Engineer: The target is thiamine-phosphate pyrophosphorylase from Reichenbachiella: MKTIVITPEAQAKGEIETCNLLLQSNIERLHVRKPFASAESLKDYVEQLDSRYYSKISLHSHHELVDEMELGGKHFKSNQEVNAKSLASKSFHSFDEIENESTPLSYGFLSPIFESISKVCYAGEFDQMELKKWLRRFNRFPVYALGGMTADKTHVVRDMGFEGMALLGDLWSDSIVSKRIEKVASVLNA

The starting minibinder is: MGDEIDDFLDASGDEDAAERFRDARARNGGTMTSSQMEELIEALEEENPIVAAFLRDQLENPI

Folding the sequences together gives this model.
């Protein structure tokens, strides 16, 4: 299954080693998300990554660094207007949000698909049959599933018609680099 | 520039809040977690309410 990996807010033990190994693997992209980092701190982080794979990196903030460092793309929050000439991706939390997006994106995230935390943070749950019906109709750009993604959900996510899945919380809950790599390999091979 | 927080802080005219945010970020290696941001917001709410409200809005935008 096509796989995107998103970095955790707090730097995890072995995070850089994990990211460099994942960049060498068949993941589609690494999304570097450090929402409150300074531009300098984010640049220092990206400089620790293997520059051979910079075209596979998208930034969630300090988008000027994408152009400066020749990275792969810019990712936009649901409340941001897309203003990129390069590869652009965006987060969405409802069918209406994604349908109202007029910019030709490279792909989008739809979240949360599997609720793992409080319902207060997100308006309602997505119904799986409604998702399948909607994804059959929507064809303007690829849509990745985000929110509660684990390797055992690859078949359900594929059956609904998503392009792939974006890994975050479950992946980084493993503290051992080799276990993270095995988990991503399991999703990639599914 | 692509940094909404730093741009807002510069435009706010609230030098105390801007210094407190940037000092907190510097103490954490140039970044912050959502938990650290919440602690800062709570510390700012009484004396720097406009900046605190802006930061809370940034914190409450999910991925």

All structures and binding changes here are computed predictions, with nothing measured in a lab.

What does P62S do, near the binder's C-terminus?

Analyst: Predicted affinity holds steady. Pro62 only grazes the target's His93, whereas serine hydrogen-bonds to the target's Arg33 and rests against its Phe36. However, the binder's Ile63 loses several contacts, which may cancel the gain. The starting design remains the template.

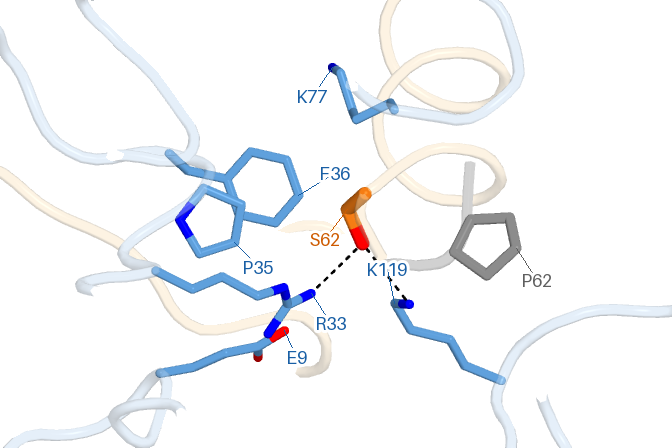
P62S near the target's Arg33 and Phe36, with the old side chain gray, the new one orange and target residues blue. Throughout, dashed lines are the polar contacts of just the one model drawn; some don't hold up in repeat predictions, and the text doesn't count them.

Engineer: How about R25S/I63Y, in helix 2 and at the tail?

Analyst: Predicted affinity falls sharply, and the binder cannot be placed reliably. In the template, Arg25 lies against the target's Ser38, and Ile63 nestles among its Ile6, Arg33, His60 and Leu146. Tyrosine's hydroxyl may suit that partly hydrophobic pocket poorly, but either substitution could be responsible.

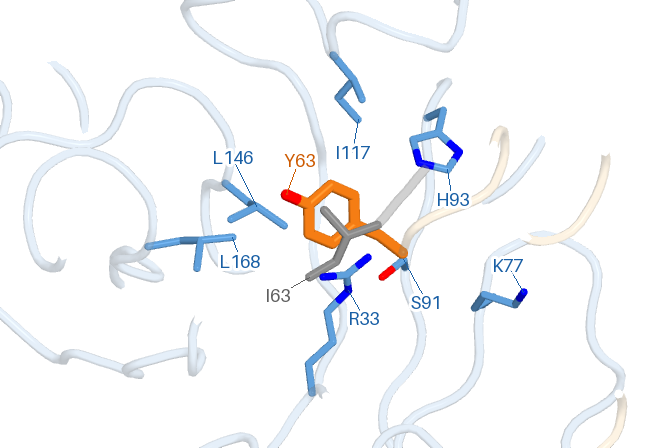
I63Y beside the target's Arg33, His93 and Leu146.

Engineer: And M37R, in helix 3?

Analyst: This is expected to reduce affinity greatly. Met37 sits against the target's Phe36, and with arginine no dependable binding arrangement emerges. A charged group is probably a poor replacement at this hydrophobic contact.

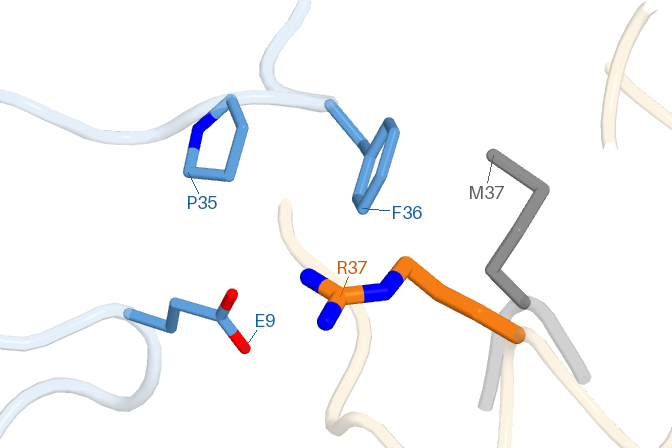
M37R near the target's Phe36, laid onto the template's pose.

Engineer: What about M32Y/S34Y, around the start of that helix?

Analyst: Predicted affinity drops steeply, leaving the pose uncertain. Met32 brushes the target's Phe36, while Ser34 hydrogen-bonds to its Glu9 through both side chain and backbone. Bulky rings might crowd this patch, though their effects cannot be separated.

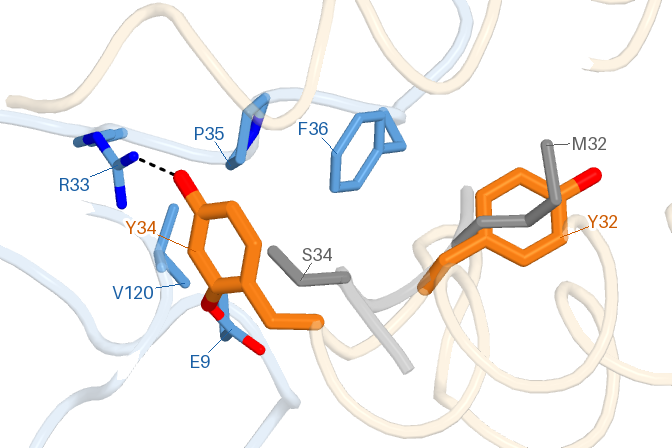
M32Y/S34Y near the target's Glu9 and Phe36.

Engineer: How does M37W fare?

Analyst: It too is expected to reduce affinity greatly, with no trustworthy pose. Tryptophan is hydrophobic, so charge cannot be the whole story at position 37. The space beside the target's Phe36 seems to suit slim, flexible methionine.

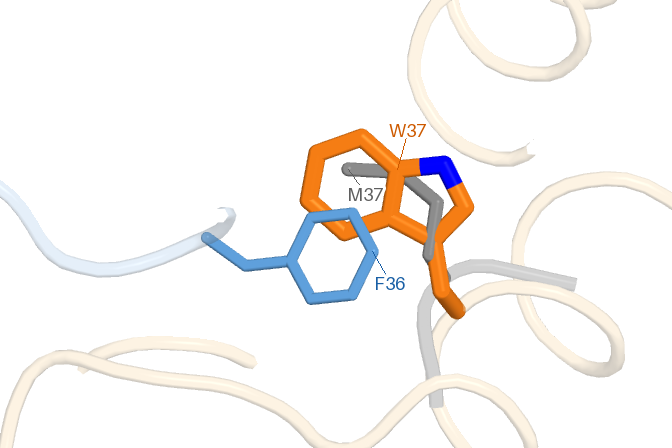
M37W beside the target's Phe36.

Engineer: What happens with M1Y, at the N-terminus?

Analyst: Predicted affinity is essentially unchanged. Met1 skims the target's Glu64, and tyrosine leans on its Gln80 instead, apparently adding little.

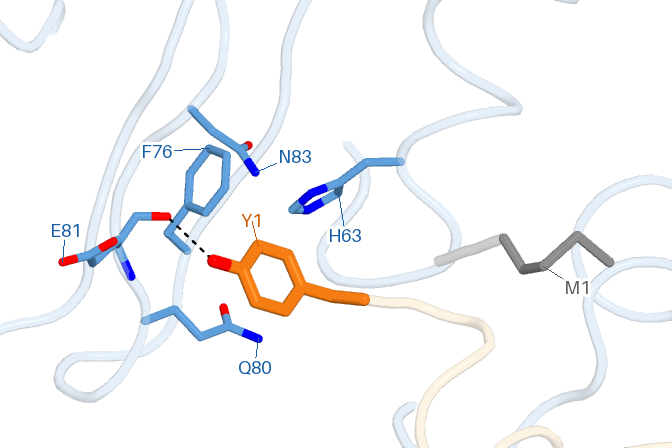
M1Y near the target's Phe76 and Gln80.

Engineer: And the charge reversal E4K, in helix 1?

Analyst: No real change in affinity is expected. Glu4 hardly reaches the target's Gln80, and lysine finds no lasting partner, so charge here seems unimportant.

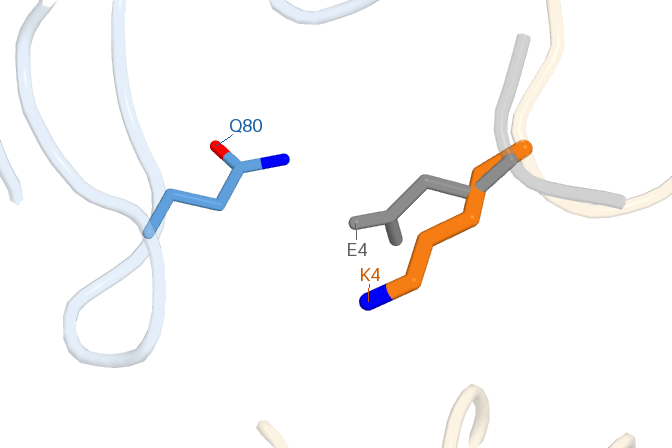
E4K near the target's Gln80.

Engineer: What does P62V give?

Analyst: Predicted affinity stays level. Valine settles against the target's His93 and hydrogen-bonds to it through the backbone, but the binder's Ile63 loses touch with the target's His60. Again, a gain at position 62 may be offset next door.

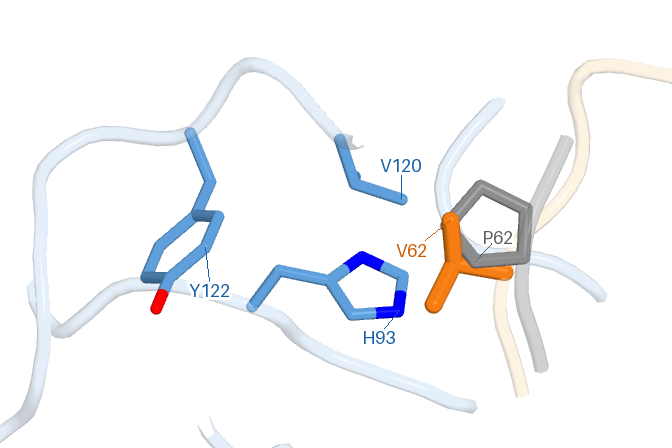
P62V near the target's His93 and Tyr122.

Engineer: What about M1N?

Analyst: Predicted affinity rises sharply. Unlike the loosely placed methionine, the smaller, polar asparagine rests on the target's His62. The binder's Gly2 gains a backbone hydrogen bond with the target's Ala37, Asp3 meets the target's Ser38, and Arg25 bonds to the backbone of the target's Phe36. Meanwhile, the binder's Gly29 and Gly30 give up their bonds to the target's Ser41 and Ser38. The benefit may come from this wider reseating. This candidate becomes the template.

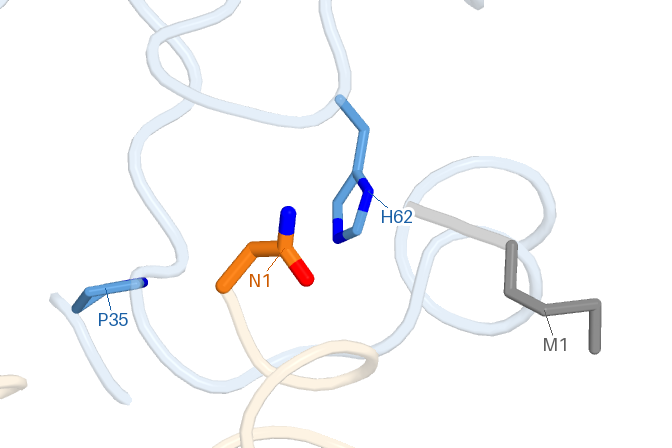
M1N near the target's Pro35 and His62.

Engineer: On that template, what does T31N do in the loop before helix 3?

Analyst: It is expected to leave affinity much as it is. Thr31 touches the target's Ala10 and Lys34 and bonds to its Gln11 backbone. Asparagine keeps the Lys34 contact and bonds instead to the target's backbone at Glu9, Phe36 and Ala37. Exposed hydrogen bonds compete with water, which may explain why they bring no gain.

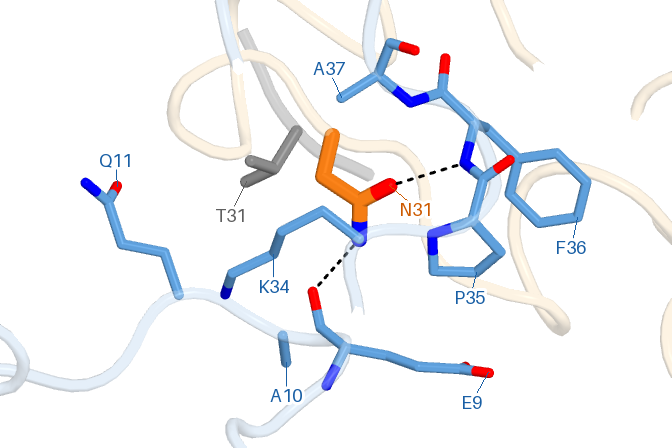
T31N among the target's Glu9, Lys34, Phe36 and Ala37.

Engineer: And P62S/I63W?

Analyst: This pair is expected to enhance affinity. Serine exchanges proline's contacts with the target's His93 and Tyr122 for hydrogen bonds to its Arg33. Like isoleucine, tryptophan lies against the target's Ile6, Arg33, Leu146 and Leu168, but its backbone bonds to the target's Ser78 rather than His93 and Ser111. The binder's Asn61 also gains a backbone bond to the target's Lys77. The broad ring plausibly fills the pocket better, though this candidate alone cannot divide the credit. Both substitutions join the template.

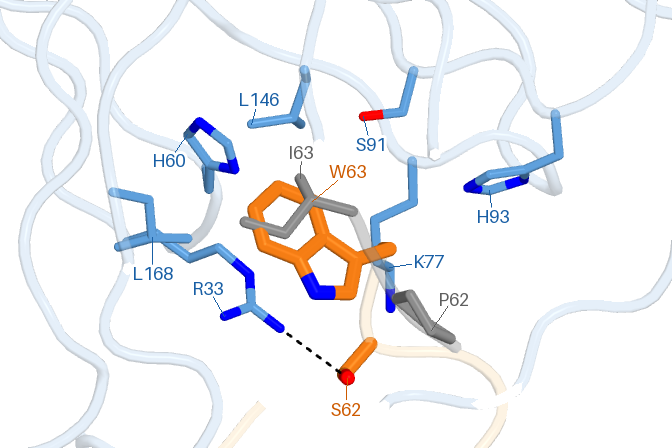
P62S/I63W near the target's Arg33, Leu146 and Leu168.

Engineer: What comes of T31F?

Analyst: Predicted affinity barely moves. Phenylalanine spreads over the target's Gln11, Lys34, Ala37, Ser41 and Tyr45 but gives up threonine's hydrogen bond, perhaps an even trade.

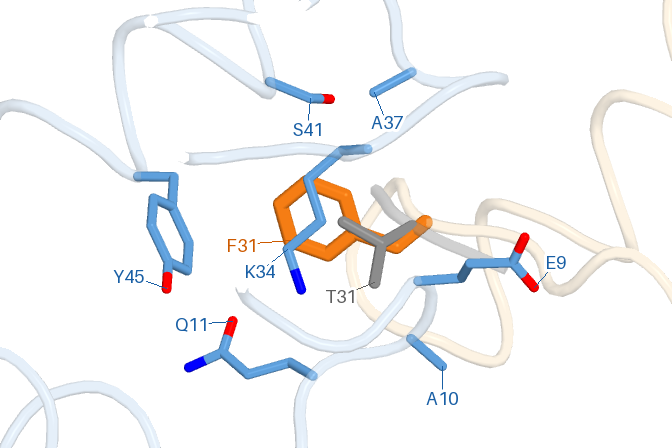
T31F near the target's Gln11, Lys34 and Tyr45.

Engineer: How about T33F/L59H, in the same loop and helix 4?

Analyst: A large fall in affinity is predicted. Both original residues touch the target only lightly, whereas Phe33 presses on the target's Ala10 and His59 on its Phe36. Those contacts do not explain the loss. Replacing leucine with a more polar residue might disturb the binder's own packing, but neither substitution is isolated.

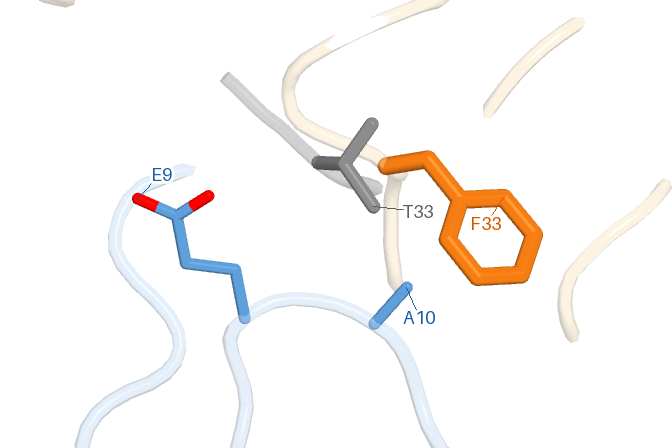
T33F beside the target's Glu9 and Ala10.

Engineer: And D3A/T31F?

Analyst: Affinity is expected to stay about the same. Phe31 sits as before. Alanine loses Asp3's contacts with the target's Ser38, His62 and Ala39, and the binder's Asn1 and Gly2 also let go, while its Trp63 gains a backbone bond to the target's Ser91. Since T31F alone is neutral, Asp3 looks dispensable here, and those N-terminal contacts cannot fully explain the benefit of M1N.

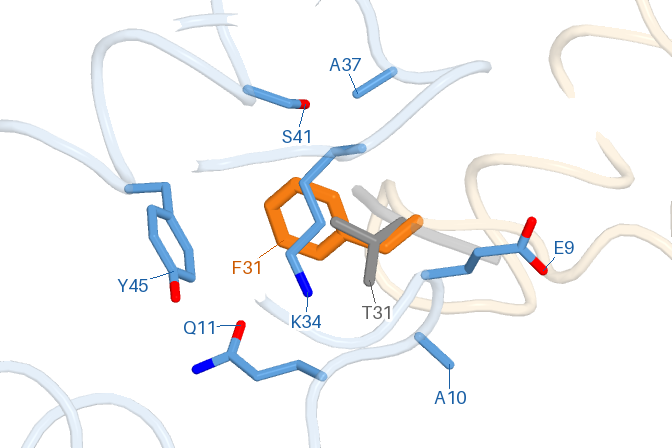
T31F near the target's Lys34, Ala37 and Tyr45.

Engineer: What about D16E, in helix 2?

Analyst: Predicted affinity is unaffected. Neither acidic side chain makes lasting contact with the target.

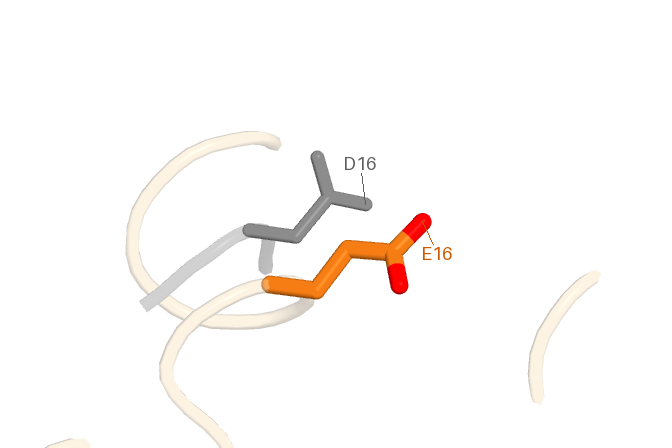
D16E, with no target residue close enough to be drawn.

Engineer: What happens with the reversions N1M/S62P?

Analyst: Predicted affinity falls. The pose shifts, Met1 leaves the target's His62, and the binder's Gly2 and Asp3 lose their hydrogen bonds to the target's Ala37 and Ala39. Proline keeps a backbone bond to the target's Arg33 but lacks serine's hydroxyl. Tryptophan at the tail evidently cannot make up for both reversions.

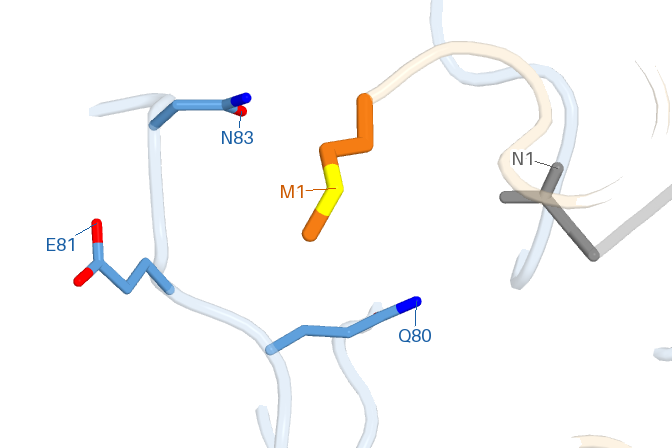
N1M near the target's Gln80, Glu81 and Asn83.

Engineer: And W63I alone?

Analyst: It is expected to reduce affinity. Isoleucine loses the packing against the target's Ile6, Leu146 and Leu168 and the bonds to its Ser78, only grazing its Arg33, Lys77 and Tyr122. With serine at binder position 62, tryptophan itself therefore matters, probably by keeping the tail seated in the pocket.

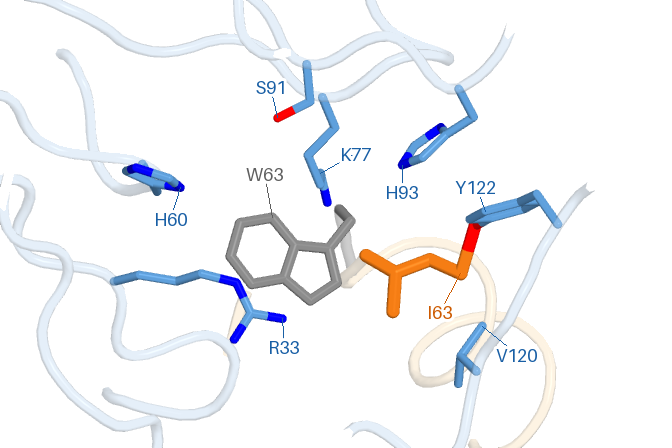
W63I near the target's Arg33, Lys77 and Tyr122.

Engineer: How does N1H/W63Y fare?

Analyst: Predicted affinity falls a long way. Histidine leaves the target's His62 and just brushes its Glu64, while tyrosine keeps only the contact with the target's Arg33. Both ends change, so neither takes the blame alone, but the loss of hydrophobic packing suggests that tyrosine cannot stand in for tryptophan.

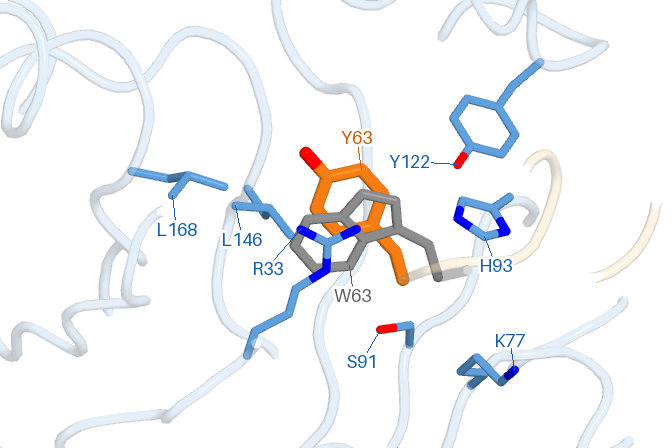
W63Y near the target's Arg33, Leu146 and Leu168.

Engineer: Which design is best overall?

Analyst: The template carrying M1N/P62S/I63W, whose predicted affinity is far above the starting design's: NGDEIDDFLDASGDEDAAERFRDARARNGGTMTSSQMEELIEALEEENPIVAAFLRDQLENSW

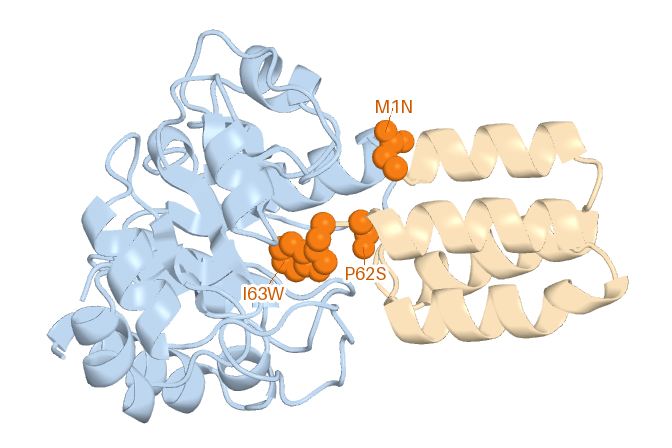
The final complex, with the target pale blue, the binder pale orange and the side chains that differ from the start as orange spheres.

Engineer: What does this target want from a binder?

Analyst: The predictions favor tryptophan at binder position 63, against the target's Ile6, Arg33, Leu146 and Leu168, with Ser62 beside it bonding to Arg33. At position 1 they favor small, polar asparagine over methionine or tyrosine.

Between those ends, they favor keeping a hydrophobic cluster around the target's Phe36, formed by the binder's Ile5, Phe21, Met32 and especially Met37. The binder's Arg25 and Ser34 add hydrogen bonds to the target's Phe36 backbone and Glu9, though neither is changed alone. Binder positions 3, 4, 16 and 31 tolerate the substitutions tried.

The predictions argue against arginine or tryptophan at position 37, and against isoleucine at 63 alongside Ser62. Tyrosine at 32, 34 or 63, histidine at 1 or 59, Ser25 and Phe33 also warrant caution, although each appears only in paired substitutions.